Client: What is the target, and where does the binder sit?

Consultant: It is a DUF3291 domain-containing protein from Bacillales. The binder, a nanobody, is modelled against a site formed mainly by helices and a strand. Nothing here is measured in a lab: both the structures and each mutation's effect are computed predictions.

Client: Here is the target sequence: MFISVTRLHLSGKRKLPGFSLHTLRSTIQLKKAPGLKFSSFNKEGWTTFWTLTVWENKEMMRNYRNTGHHLEAMKASWKLADELEYIHWESGNIPIWDECKRKLHAEYGRG

The starting nanobody, our first working design, is: QVQLVETGGGLVQPGGSLRLSCTASGFTLSTYLMYWVRQAPGKGLEWLSEIDGKDGDKSYADSVKGRFTISRDNAKNTLYLQMNSLQPDDTAVYFCAKIGTRRDSSGGAFAYWGQGTQVTVSS

Numbering runs sequentially along each chain, and mutations are always the binder's. What does p.Ala111Asp in CDR3 do?

Consultant: Predicted binding is about the same, so it is not kept. Alanine grazes target Trp78, and aspartate only brushes target Met74, Trp78 and Leu84.

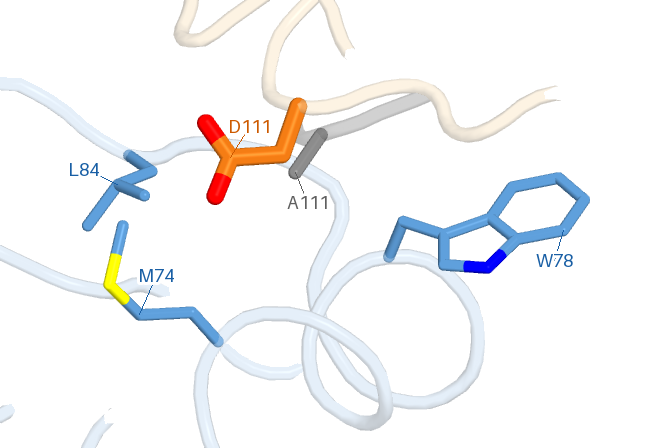
The p.Ala111Asp mutation, with the old side chain gray, the new one orange, and target Met74, Trp78 and Leu84 blue. Only one of the repeated predictions is pictured each time, with dashes for its possible hydrogen bonds; only those that persist from model to model count as bonds in the text.

Client: And p.Lys54Arg in CDR2?

Consultant: It leaves predicted binding essentially unchanged. Either positive side chain forms a salt bridge with target Glu107, and arginine's added packing there brings no evident benefit. Lysine stays.

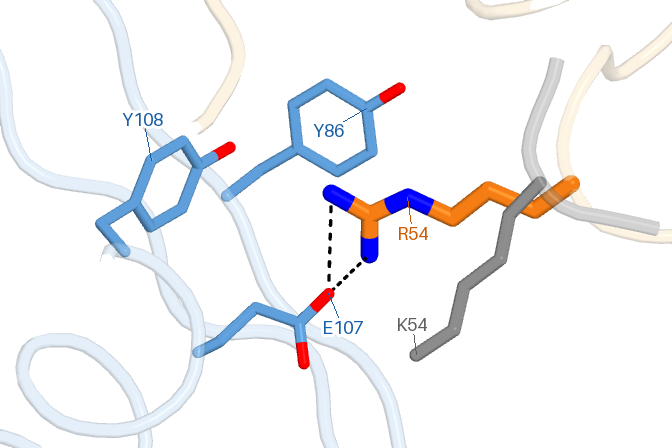
The p.Lys54Arg mutation beside target Tyr86, Glu107 and Tyr108.

Client: What about p.Leu33Phe in CDR1?

Consultant: That is predicted to bind far worse. Leucine lightly touches target Arg65 and Tyr86. A rigid ring may not fit there, but the variant has no reliable pose to confirm it.

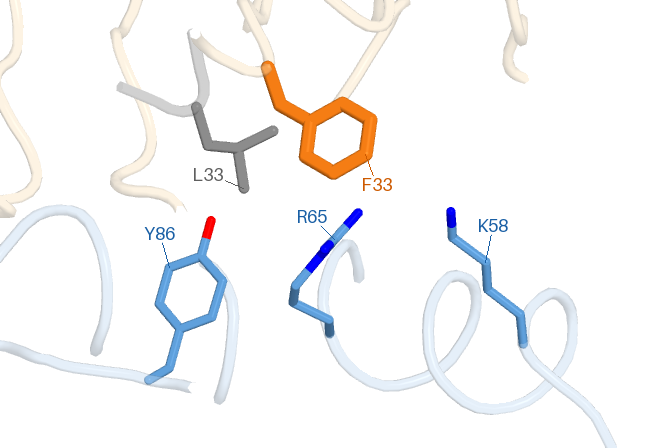
The p.Leu33Phe mutation with target Lys58, Arg65 and Tyr86.

Client: How does p.Ser59Ile in CDR2 fare with p.Arg102Asn in CDR3?

Consultant: The pair is predicted to impair binding. Binder Ser59 hydrogen-bonds to target Arg62, which isoleucine's side chain cannot do. Binder Arg102 rests against target Glu85, though near the like-charged target Arg110. The variant cannot be placed confidently, and neither mutation can be blamed alone.

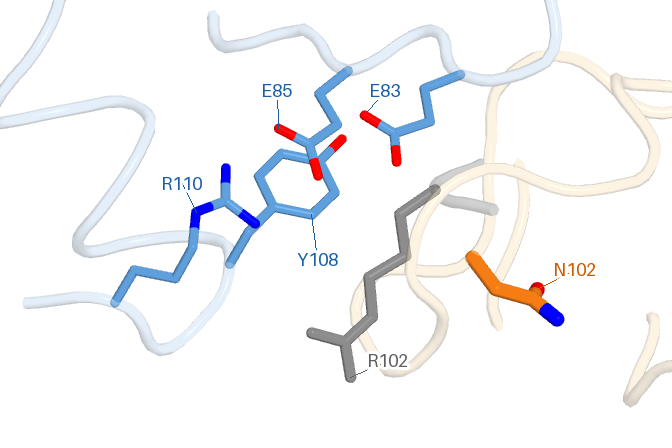
The p.Arg102Asn mutation overlaid on the earlier pose, with target Glu83, Glu85, Tyr108 and Arg110.

Client: What happens with p.Tyr35Arg in CDR1?

Consultant: It is predicted to bind much worse. Tyrosine hydrogen-bonds to target Arg65 and Asn66 and lies against target Met74. No dependable pose emerges, but arginine plausibly loses that fit while bringing positive charge near Arg65.

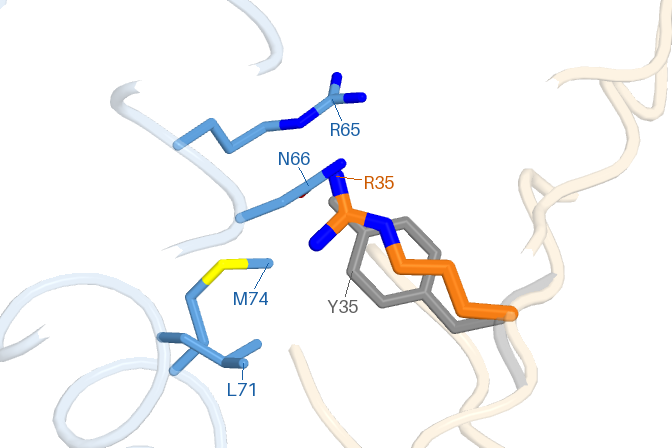
The p.Tyr35Arg mutation overlaid on the earlier pose, with target Arg65, Asn66, Leu71 and Met74.

Client: And p.Ala111Leu in CDR3?

Consultant: No real change in binding is predicted. Where alanine skims target Trp78, leucine settles against target Met74, apparently adding little. The working design is still the starting sequence.

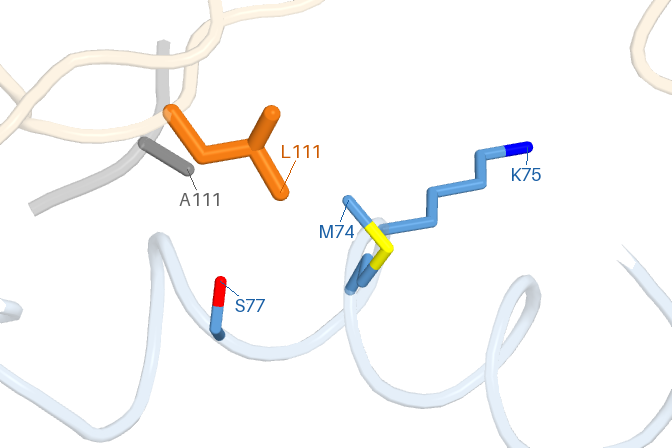
The p.Ala111Leu mutation near target Met74, Lys75 and Ser77.

Client: What of p.Ser30Lys in CDR1 with p.Gly100Pro in CDR3?

Consultant: Together they are predicted to impair binding. Binder Ser30 has no stable target contact, while Gly100 brushes target Leu84 and Tyr86. Proline might distort the loop, but the variant's pose is uncertain and this trial does not separate the mutations.

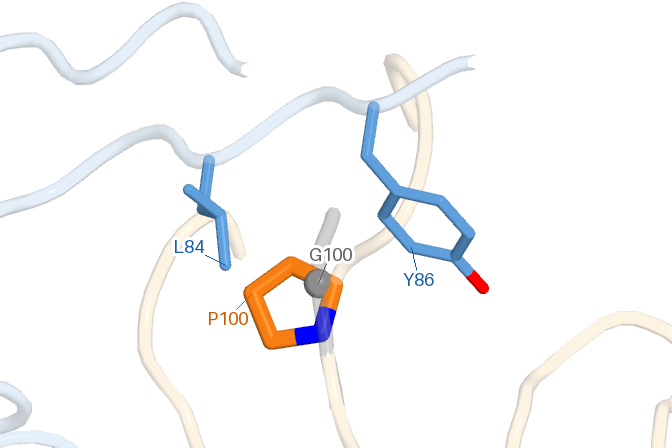
The p.Gly100Pro mutation overlaid on the earlier pose, with target Leu84 and Tyr86.

Client: How about p.Asp57Glu in CDR2 with p.Ala109Trp in CDR3?

Consultant: Predicted binding holds level, and neither is kept. Glutamate preserves the salt bridge to target Lys58. Tryptophan, like alanine, only grazes target Trp78 and Ala81. Binder Arg103 loses its salt bridge to target Asp82 without evident net cost.

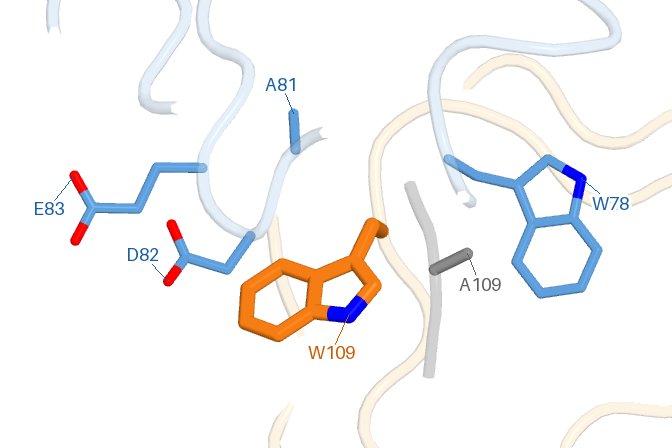
The p.Ala109Trp mutation, old binder overlaid on the new pose, with target Trp78, Ala81, Asp82 and Glu83.

Client: And p.Ile99Ser with p.Gly108Arg, both in CDR3?

Consultant: This variant is predicted to bind far worse. Binder Ile99 packs against target Met74, whereas Gly108 has no steady partner. Losing hydrophobic contact could be the cause, but no trustworthy pose results, and the arginine may contribute.

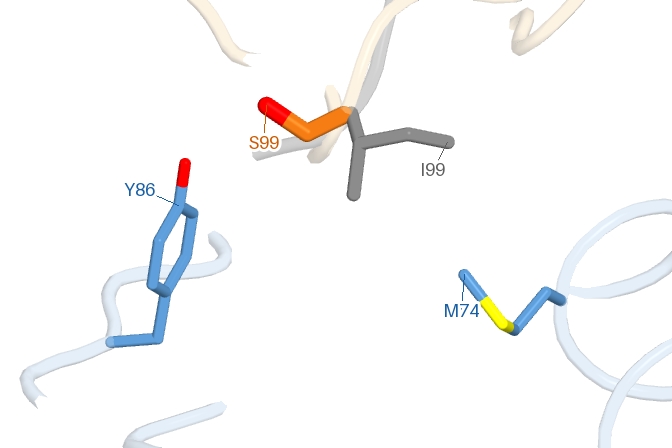
The p.Ile99Ser mutation overlaid on the earlier pose, with target Met74 and Tyr86.

Client: What does p.Phe110Thr in CDR3 do?

Consultant: It is predicted to improve binding and joins the working design. Both side chains lie along target Ala81 through Leu84. Binder Thr101 gains a hydrogen bond to the target Leu84 backbone, and binder Arg103 trades its salt bridge with target Asp82 for packing against target Tyr108. The smaller threonine, which suits extended backbones, may let the loop settle along the strand.

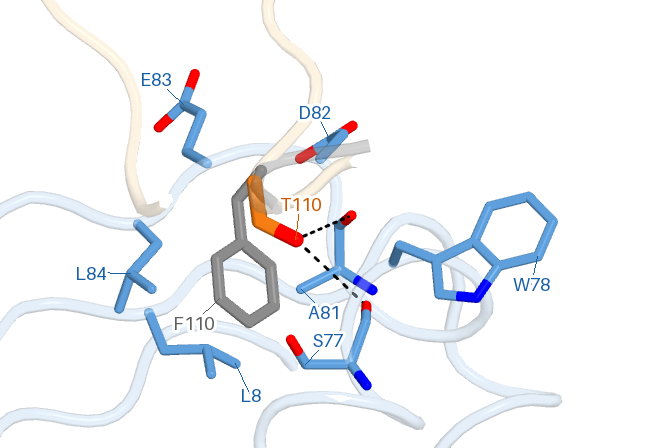
The p.Phe110Thr mutation with target Trp78 and Ala81 through Leu84.

Client: On that background, what about p.Leu33Gln in CDR1?

Consultant: It is predicted to bind worse, so leucine stays. Glutamine turns a light touch on target Arg65 into a hydrogen bond, but the newly gained contacts of binder Thr101 and Arg103 disappear, as does binder Asp57's salt bridge to target Lys58. The local gain seems not to cover those losses.

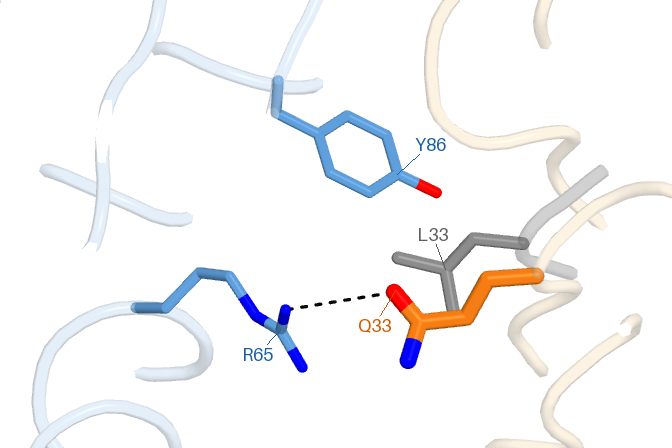
The p.Leu33Gln mutation beside target Arg65 and Tyr86.

Client: And p.Gly108Gln in CDR3?

Consultant: Binding is predicted to be similar, and glycine stays. Glycine skims target Asp82 and Glu83, while glutamine finds no lasting partner. The same Thr101 and Arg103 contacts vanish here too, so they alone cannot explain these outcomes.

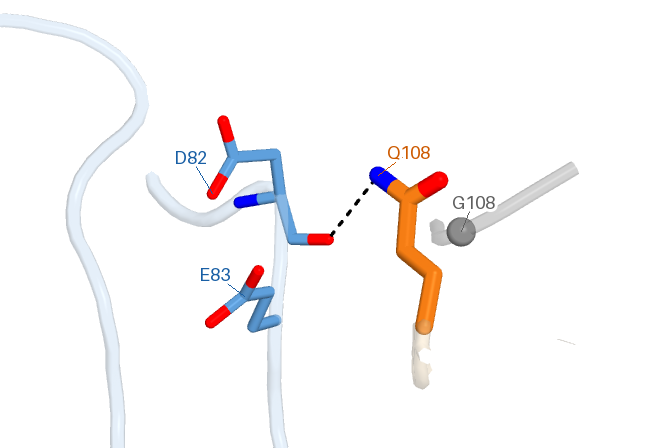
The p.Gly108Gln mutation near target Asp82 and Glu83.

Client: What about p.Thr110Phe with p.Ala111Phe in CDR3?

Consultant: They are predicted to impair binding severely. The reversion removes the favored threonine from target Ala81 through Leu84, and another ring replaces an alanine that just reaches target Met74 and Trp78. Crowding is plausible, though there is no reliable pose to show it.

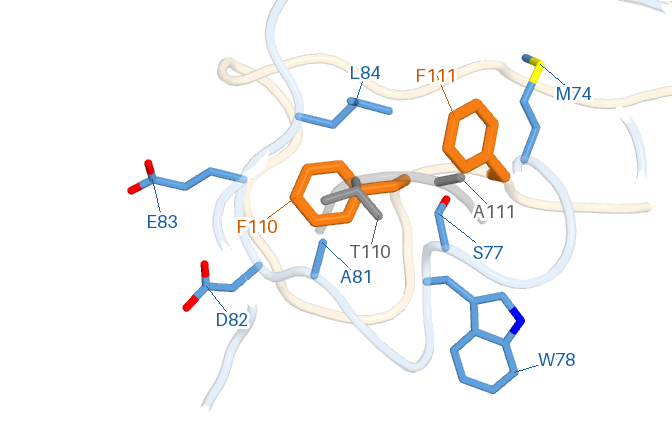
The p.Thr110Phe and p.Ala111Phe mutations with target Met74, Trp78 and Ala81 through Leu84.

Client: And p.Ala109Ser with p.Ala111Asp in CDR3?

Consultant: This variant is predicted to bind far better, and both enter the working design. The alanines make only glancing contacts. Now binder Ser109 forms a backbone-to-backbone hydrogen bond with target Leu84, while binder Asp111 packs against target Leu84 and Tyr86 and hydrogen-bonds to the latter. Binder Thr101 gains hydrogen bonding to target Tyr108, and binder Val37 meets target Leu71, although binder Lys54 and Asp57 lose their salt bridges. Since p.Ala111Asp alone is neutral in the starting design, any benefit from it probably depends on Ser109, Thr110 or both.

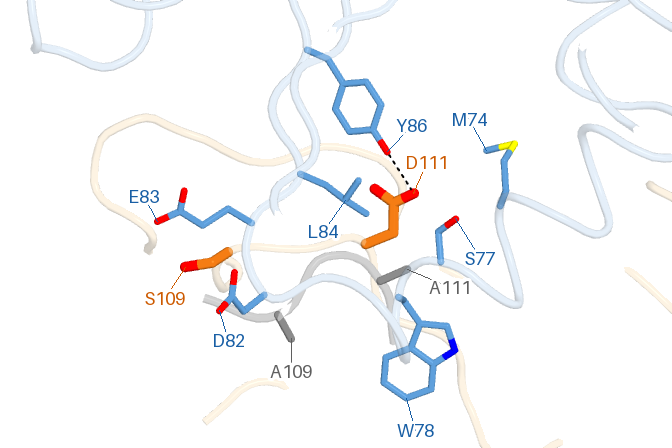
The p.Ala109Ser and p.Ala111Asp mutations with target Met74, Trp78, Asp82, Leu84 and Tyr86.

Client: From there, what does p.Arg103Asn in CDR3 do?

Consultant: It is predicted to bind much worse and is dropped. Arginine lies against target Tyr108, whereas the shorter asparagine holds no steady contact. Binder Thr101 loses a hydrogen bond to that tyrosine, and binder Asp111 loses its hold on target Tyr86, suggesting that arginine helps position the loop.

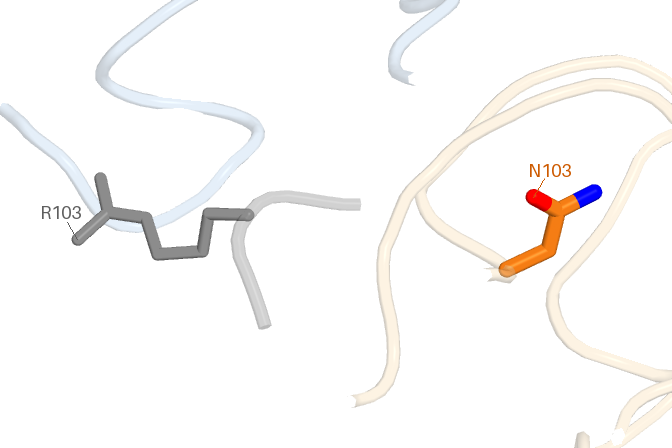
The p.Arg103Asn mutation, old binder overlaid on the new pose, with no target residue close enough to draw.

Client: And p.Ile99Phe in CDR3?

Consultant: That mutation is predicted to impair binding greatly. Phenylalanine keeps contact with target Met74 and adds target Tyr86, but binder Tyr35 loses its hydrogen bonds to target Arg65 and Asn66. The larger ring may disturb that neighboring anchor.

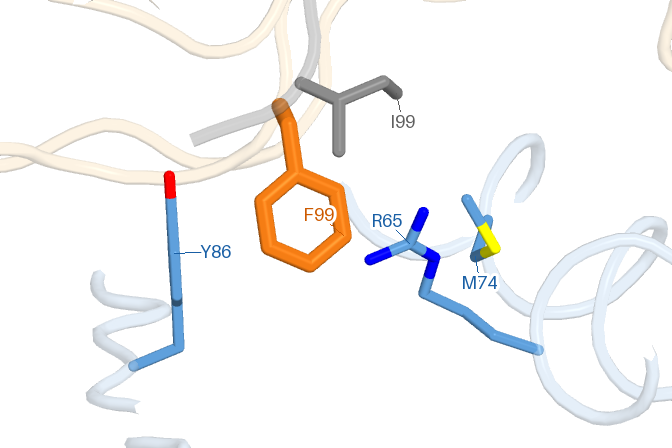
The p.Ile99Phe mutation with target Arg65, Met74 and Tyr86.

Client: Which design is best overall?

Consultant: The one carrying p.Ala109Ser, p.Phe110Thr and p.Ala111Asp. It is predicted to bind far better than the start, with a confidently modelled interface.

Its sequence is: QVQLVETGGGLVQPGGSLRLSCTASGFTLSTYLMYWVRQAPGKGLEWLSEIDGKDGDKSYADSVKGRFTISRDNAKNTLYLQMNSLQPDDTAVYFCAKIGTRRDSSGGSTDYWGQGTQVTVSS

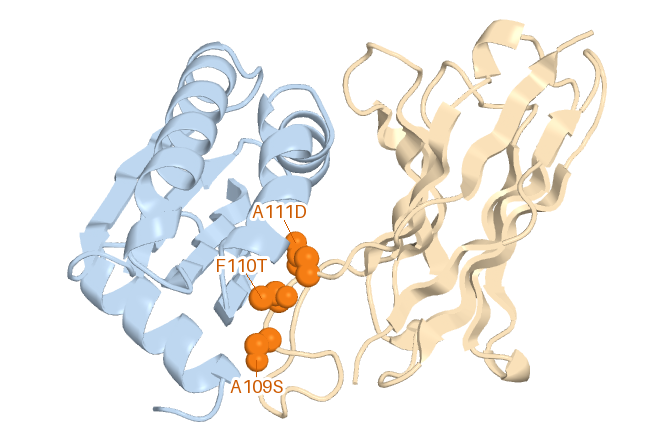
The whole final complex, target pale blue and binder pale orange, with side chains that differ from the start as orange spheres.

Client: So what does this target want from a binder?

Consultant: The predictions favor compact polar residues along the target's Asp82 to Tyr86 strand: binder Ser109, Thr110 and Asp111 in combination, with Thr101 and a long Arg103 engaging target Tyr108. Against the helical surface, they favor binder Tyr35 for hydrogen bonding to target Arg65 and Asn66, and a medium-sized hydrophobic Ile99 against target Met74.

Binder Glu50 and Ser59 supply polar contacts around target Arg62 and Arg65, while hydrophobic framework residues Val37, Leu45, Phe95 and Trp113 cover the target from Leu71 to Trp78, although no trial isolates their contributions.

The predictions argue against phenylalanine or glutamine at binder position 33, arginine at 35, phenylalanine at 99, asparagine at 103, and paired rings at 110 and 111. An added contact is worth judging by what happens to the rest of the interface.